The binder covered a surface of the ribonuclease toxin immunity protein CdiI from Roseateles chitosanitabidus that comprised an exposed strand edge, neighboring helices and acidic loops. All structures and effects on binding came from computation, not from experiment.

Target sequence: MQIFPNVDSRVDEDWIVKEFFNYISEEDFVGCLSSIVNRDGCVLDEEYCLFPDLSPDGDFVGVKVGTFGNERIYSEAEFLVFLRAACGRYSEKHPEATVVISGLLSSMPWDASPGGLRSSCEF

Starting 65-residue minibinder: NRPKFAKVDIEIVEQPDGTYRLDVIFYVKDEKGNLVPAKVAAAYVITLESAEWLKSRSEEAVKNQ

Here is the predicted structure of the unmutated complex.
């Protein structure tokens, strides 16, 4: 079952992250989601979602997503848009997972703000 | 600038469901030359082959930084 249907790598600039979420939805969505919300890496076969924490040099900012030898770095804000969309679509198709998914999202320790800086109450 | 890590320890742990957790610790040297943990990371990995791939990638990155 695909939560992002009709992904076309020739015209959809976000095809990599959509294919990643499509793959984990068929394998172990909740397990991978739990890892992602804790900023742990998630690797399933040739699909992955990696955070700079796993990189010793910190060459990138954001979230690195890979599928079938293709890779793209998304900003945290961009990634969260797709993450929330994936969670919503997965919950529609799998109502039994709604409570667990909602819990994971509400416990998520990271937050993305437009412009890269948090509000004045955070700094 | 960014810290230059002196060492990485990586443990692949098989989980009860047959998947793997990769636990990573990066170390720096302090002023006295002692290894001190500086960065902790983890990954959820579905197969051992993928866990070994990620481990090798991380070790090579420290070697080549």
């Amino acid at each position: 079952m695909q939560i992002f249907p009709n992904v076309d790598s020739r015209v959809d600039e976000d095809w990599i992250v959509k294919e990643f979420f499509n793959y984990i939805s068929e394998e172990d969505f909740v397990g991978c989601l739990s890892s992602i919300v804790n900023r742990d890496g998630c690797v399933l076969d040739e699909e992955y979602c990696l955070f700079p924490d796993l990189s010793p040099d910190g060459d990138f900012v954001g979230v690195k997503v890979g599928t079938f030898g293709n890779e793209r770095i998304y900003s945290e804000a961009e990634f969260l848009v797709f993450l929330r969309a994936a969670c919503g679509r997965y919950s529609e198709k799998h109502p039994e997972a709604t409570v667990v998914i909602s819990g994971l999202l509400s416990s998520m320790p990271w937050d993305a703000s437009p412009g890269g800086l948090r509000s004045s109450c955070e700094f | 600038n960014r810290p230059k890590f002196a060492k990485v320890d990586i443990e692949i742990v098989e989980q009860p469901d047959g998947t793997y957790r990769l636990d990573v610790i990066f170390y720096v040297k302090d002023e006295k030359g002692n290894l001190v943990p500086a960065k902790v990371a983890a990954a959820y990995v579905i197969t051992l082959e993928s866990a070994e791939w990620l481990k090798s990638r991380s070790e090579e990155a420290v070697k080549n930084q």

In the starting model, the binder's third strand paired with the target backbone at G41 and V43. Its second strand and its helix lay against the target's hydrophobic V43, Y48, L50, L54 and P56. Each variant was built on, and compared with, the best design so far, termed the template. All mutations were in the binder.

## Variant 1: F5K, A41L, I46L

Our calculations indicated that F5K, A41L and I46L together disfavored complex formation. In the template, loop residue F5 lay on target P56, strand residue A41 on target D53 and L54, and loop residue I46 on target L44. The variant could not be placed reliably, so its contacts were unknown. Leucine may have been too large at position 41, but that mutation was not isolated.

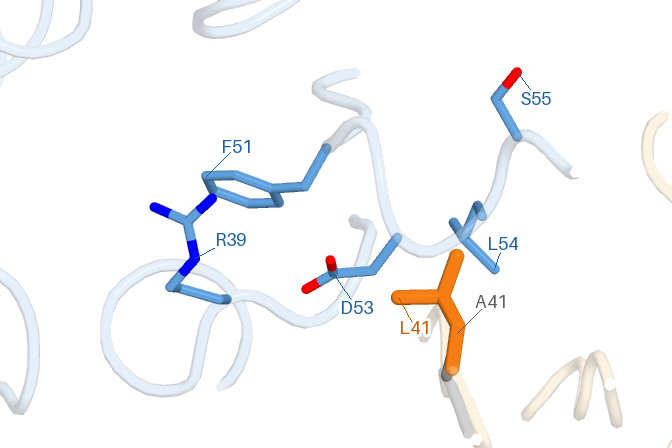
A41L overlaid on the template's pose near target D53 and L54, with the old side chain gray, the new one orange and target residues blue, as in all close-ups. Only one of the repeated predictions is pictured each time, with dashes for its possible hydrogen bonds; some don't hold up in repeat predictions, and the text doesn't count them.

## Variant 2: I46K

With I46K alone, the binder was predicted to hold the target more loosely. I46 had touched target L44 and hydrogen-bonded to target V43 through its backbone. Lysine could keep that bond and might suit the acidic surroundings, but no dependable pose emerged, and the contacts did not explain the decline.

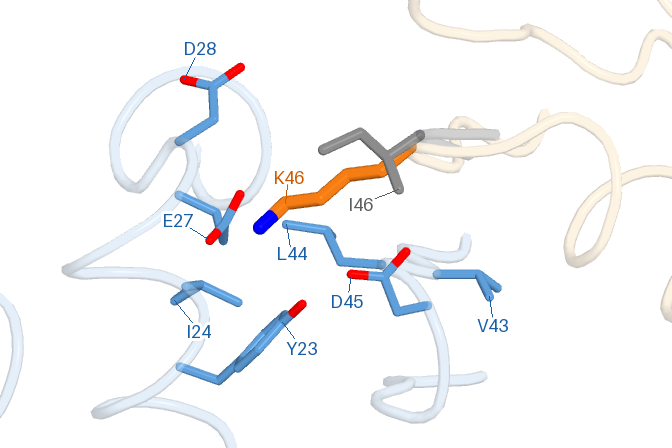
I46K overlaid on the template's pose near target E27, V43, L44 and D45.

## Variant 3: K39L, A42R

The K39L/A42R mutant was expected to bind less avidly than the template. On the third strand, K39 had hydrogen-bonded to the backbone of target P52, D53 and S55, while A42 touched target D40 and paired with G41. The new arrangement was uncertain. A leucine side chain cannot donate hydrogen bonds, and arginine may have crowded the strand pairing.

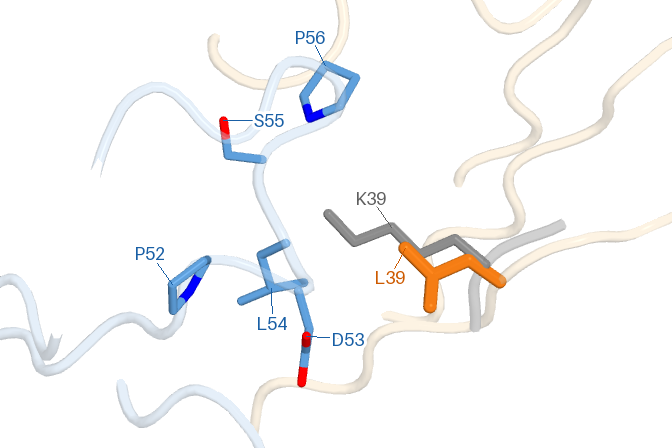
K39L overlaid on the template's pose beside target P52, D53 and S55.

## Variant 4: K39Y, V45M

The calculations indicated that K39Y with V45M hindered association. Tyrosine removed the charged amine that had engaged the target backbone, and methionine replaced a strand-favoring valine resting on target V43. With no trustworthy model of the complex, either change could have been responsible.

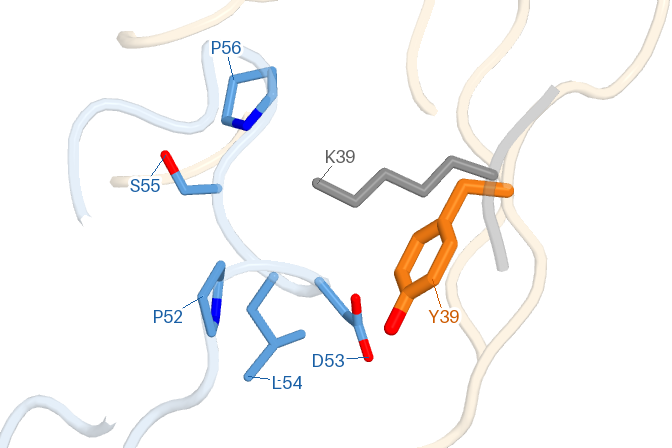
K39Y overlaid on the template's pose beside target P52, D53 and S55.

## Variant 5: F26A, A43L, S50T

For F26A, A43L and S50T combined, looser binding was predicted. F26, on the second strand, had covered target L54 and P56. A43 had sat against target G41, and helix residue S50 had hydrogen-bonded to the backbone of target D45. The pose was unresolved, but losing the aromatic ring and adding bulk against G41 were both plausible costs.

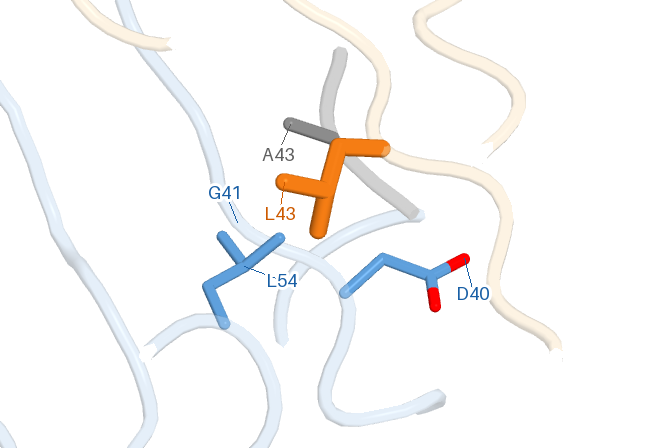
A43L overlaid on the template's pose near target D40, G41 and L54.

## Variant 6: A43H

The A43H mutant was expected to have lower affinity than the template. It had no well-defined binding position. Because the alanine methyl group had lain directly against target G41, we inferred that there was little room for an imidazole ring, in keeping with the earlier result for the variant containing A43L.

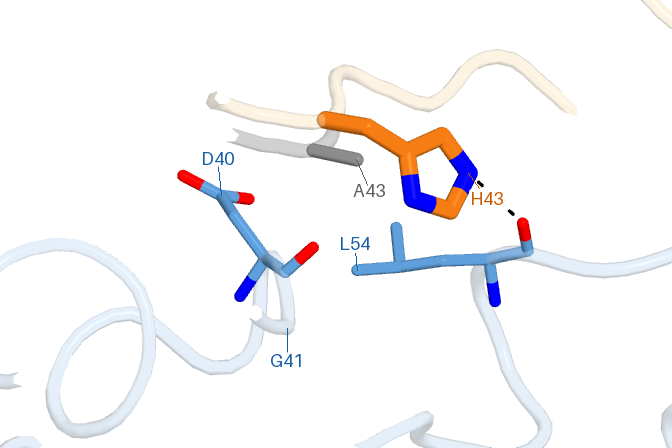
A43H with target D40, G41 and L54.

## Variant 7: K39M, A41R, I46V

Our calculations indicated that K39M, A41R and I46V jointly disfavored binding. Methionine kept roughly the reach of K39 without its hydrogen-bond donor. Arginine put a long side chain where alanine had fitted against target D53 and L54, and valine shortened the side chain touching target L44. The complex was too uncertain to distinguish these effects.

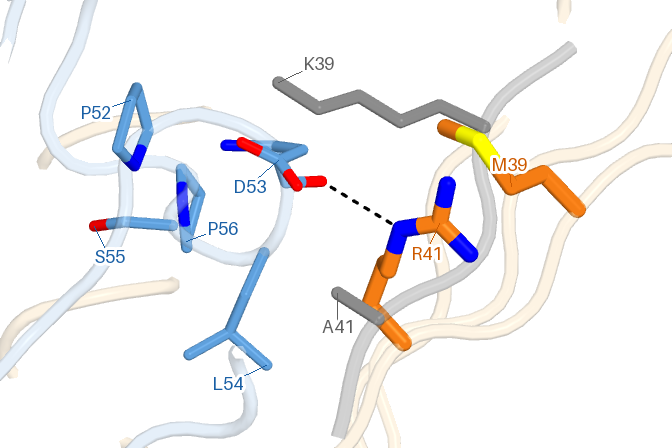
K39M and A41R with target residues P52 to P56.

## Variant 8: V45I, S50I

With V45I and S50I, the binder was predicted to associate more weakly, and no reliable pose was found. V45I added only a little bulk beside target V43. S50I removed the hydroxyl that had bonded to the backbone of target D45, perhaps leaving that polar group without a partner.

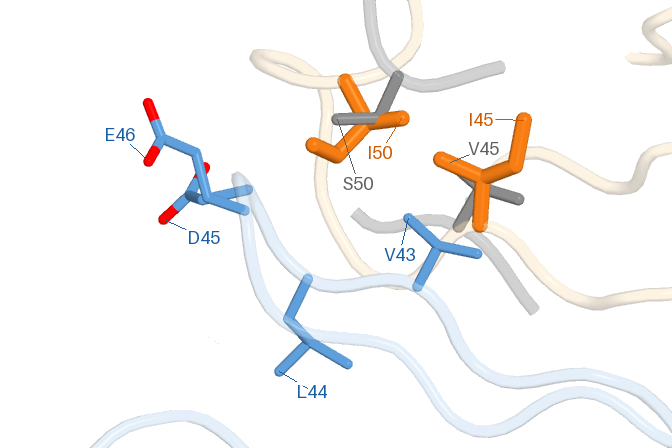
S50I and V45I overlaid on the template's pose near target V43, L44 and D45.

## Variant 9: A42S, S58I

The A42S/S58I mutant was expected to bind more avidly, and it became the template. S42 retained alanine's contact with target D40 and its backbone bond to G41. In the helix, S58 had grazed target L54 and P56, whereas I58 grazed only L54. Isoleucine might suit this hydrophobic neighborhood, but the contacts did not account for the gain or assign it to either mutation.

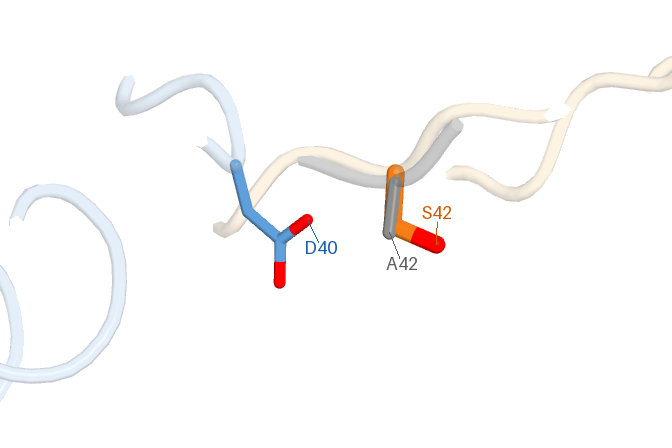
A42S beside target D40.

## Variant 10: F5Y, L54E

The calculations indicated that F5Y with L54E strongly disfavored complex formation. Binder L54, in the helix, had rested on target L50, and F5 on target P56. Although the new contacts could not be determined, glutamate probably introduced an unfavorable charge into a hydrophobic patch. The added tyrosine hydroxyl may also have contributed.

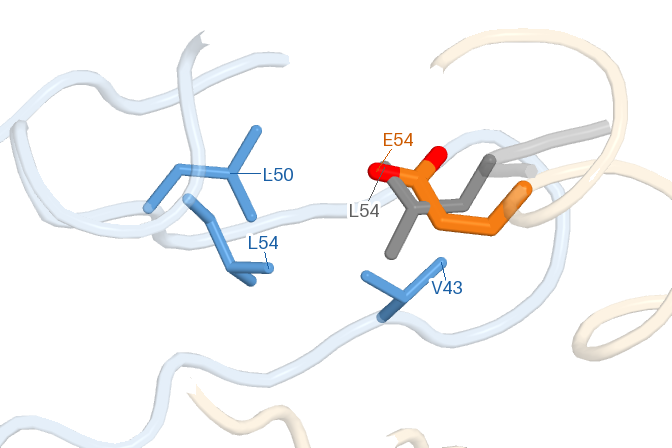
Binder L54E with target V43, L50 and L54.

## Variant 11: A41L, Y44M, L54M

For A41L, Y44M and L54M together, much looser binding was predicted. Y44, on the pairing strand, had hydrogen-bonded to target D28 and lain against G31 and C32. Methionine offered neither its hydroxyl nor its flat ring. The other mutations enlarged position 41 and altered the side chain facing target L50. No credible pose was available to apportion the loss.

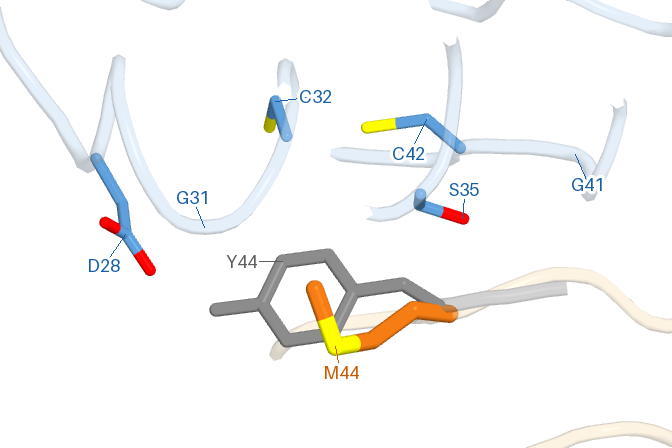
Y44M overlaid on the template's pose near target D28, G31, C32 and S35.

## Variant 12: F5M, K39R, S50N

The F5M/K39R/S50N mutant was expected to bind far more avidly, and all three mutations were carried forward. M5 kept the contact with target P56. In the template, K39 had touched target D53 and bonded to the S55 backbone, whereas R39 also bonded to the backbone of D53 and P56. N50 preserved the hydrogen bond to the target D45 backbone and added packing against V43 and D45.

Elsewhere, binder P37 and V40 reached target F123, Y44 gained target C42, and V45 lost target V43. The broad hydrogen-bonding group of arginine and the longer reach of asparagine plausibly helped, although neither was tested alone.

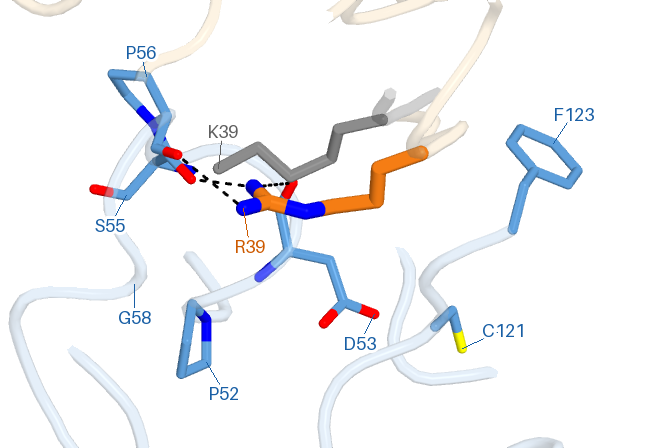
K39R with target P52, D53, S55, P56 and F123.

## Variant 13: M5Y, F26L

Our calculations indicated that M5Y with F26L greatly impaired association, leaving the pose undefined. Both original residues had touched target P56, and F26 had also covered target L54. Leucine may have filled this space less well than the aromatic ring. Tyrosine at position 5 again accompanied a large decline, though again not in isolation.

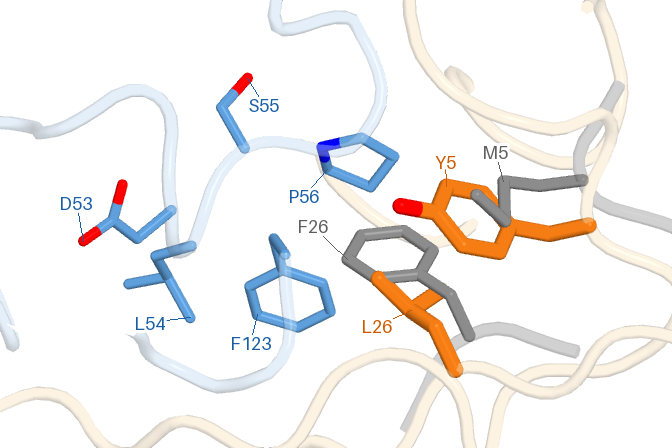
F26L and M5Y with target L54, S55, P56 and F123.

## Variant 14: R39L, S42Q

With R39L and S42Q, the binder was predicted to hold the target much more loosely and could not be positioned with confidence. Leucine eliminated the donors that had engaged the backbone of target D53, S55 and P56. Glutamine could in principle keep the backbone bond to target G41, but may have been too large there.

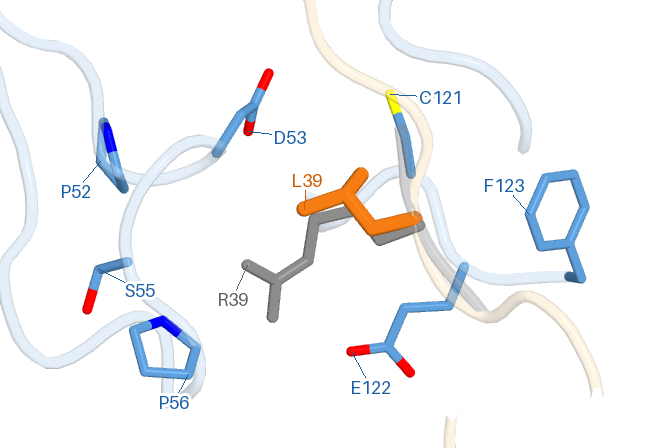
R39L overlaid on the template's pose near target D53, S55, P56 and F123.

## Variant 15: S42T, N50R

The S42T/N50R mutant was expected to bind far less avidly than the template. Threonine added a branch at the residue paired with target G41, and arginine replaced the compact amide fitted against target V43 and D45. No convincing complex was obtained. Poor steric fit may have outweighed any attraction between arginine and the aspartate.

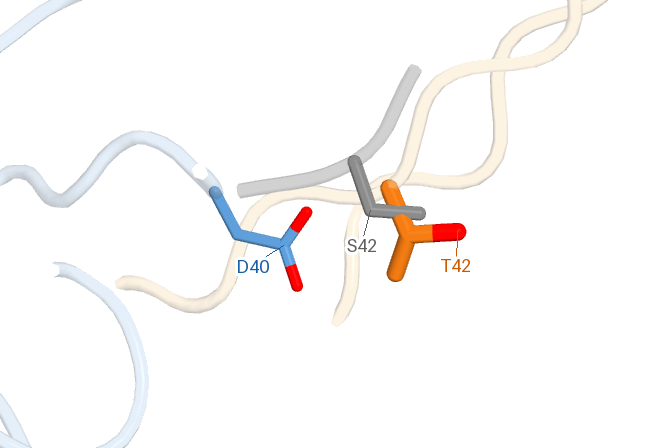
S42T overlaid on the template's pose beside target D40.

## Variant 16: V28L

The calculations indicated that V28L was roughly neutral toward complex formation, and the template was retained. Neither valine nor leucine at this second-strand position touched the target consistently. The contacts of binder P37 and V40 with target F123 disappeared, suggesting that they mattered little.

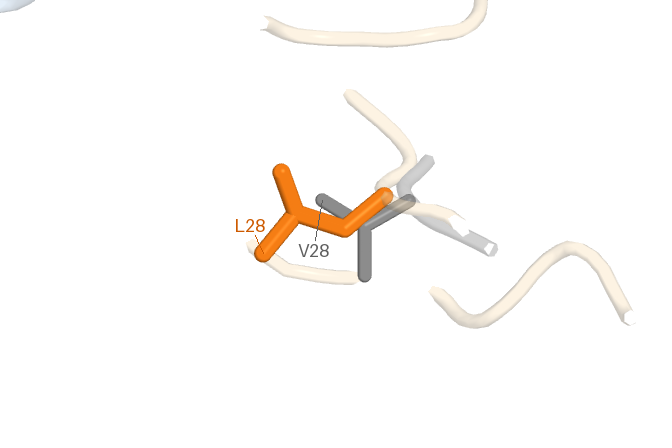
V28L, with no target residue near enough to be drawn.

## Variant 17: I46K

With I46K on the current template, the binder was predicted to hold the target more tightly, and the mutation was kept. K46 preserved the backbone bond to target V43 and the contact with L44. It also lay against target D45 and formed salt bridges with E27 and D45, which probably explained the gain.

Binder R39 exchanged its bond to the target P56 backbone for a salt bridge with D57. Binder F26 shifted from target P56 to S55, R57 gained target L50, and P37 lost target F123. The same mutation had been predicted to weaken the starting design, so the intervening changes may have established a pose in which lysine could reach the acidic pair.

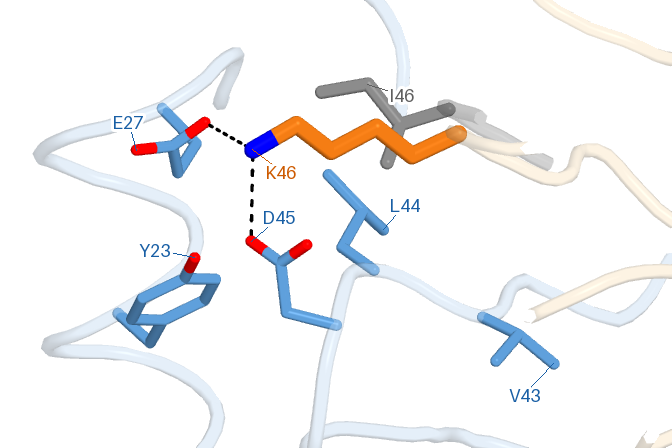
I46K with target E27, V43, L44 and D45.

## Final design and target preferences

Variant 17 was the best design, carrying F5M, K39R, A42S, I46K, S50N and S58I. Its interface was modelled with confidence, and its predicted binding was far better than that of the starting design.

Final sequence: NRPKMAKVDIEIVEQPDGTYRLDVIFYVKDEKGNLVPARVASAYVKTLENAEWLKSRIEEAVKNQ

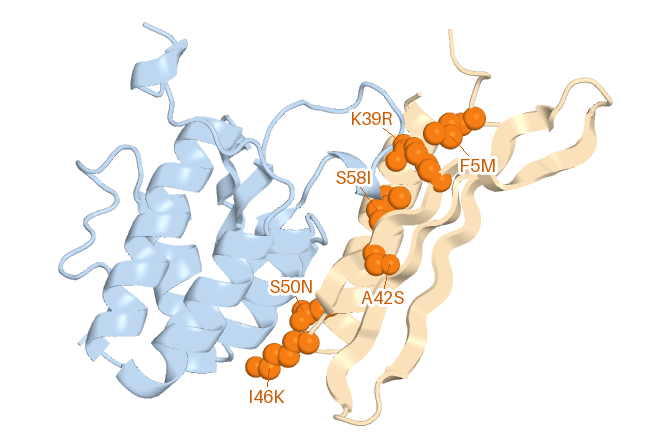
The final complex, with the target pale blue, the binder pale orange and side chains differing from the start as orange spheres.

The predictions favored a binder strand paired with target G41 and V43, with small residues at binder positions 41 to 43 and a tyrosine at 44 reaching target D28 and C32. Basic side chains flanked this segment. R39 engaged the backbone of target D53 and S55 and the carboxylate of D57, while K46 engaged target E27 and D45, although it helped only in the later background. A compact polar residue, N50, suited the target D45 backbone.

The remaining interface was largely hydrophobic. Binder V24, F26 and I58 covered target L54, binder W53 and L54 covered target V43, Y48 and L50, and the end of the helix met target P56. Binder R57 paired with target E71, despite lying near the like-charged K64.

The predictions argued against enlarging positions 41 and 43, exceeding serine in size at 42, removing the basic donor at 39 or the aromatic rings at 26 and 44, placing branched or long residues at 50, and introducing an acid at 54. Of these, only enlargement at 43 was tested alone, so the rest remained inferences from combined mutations.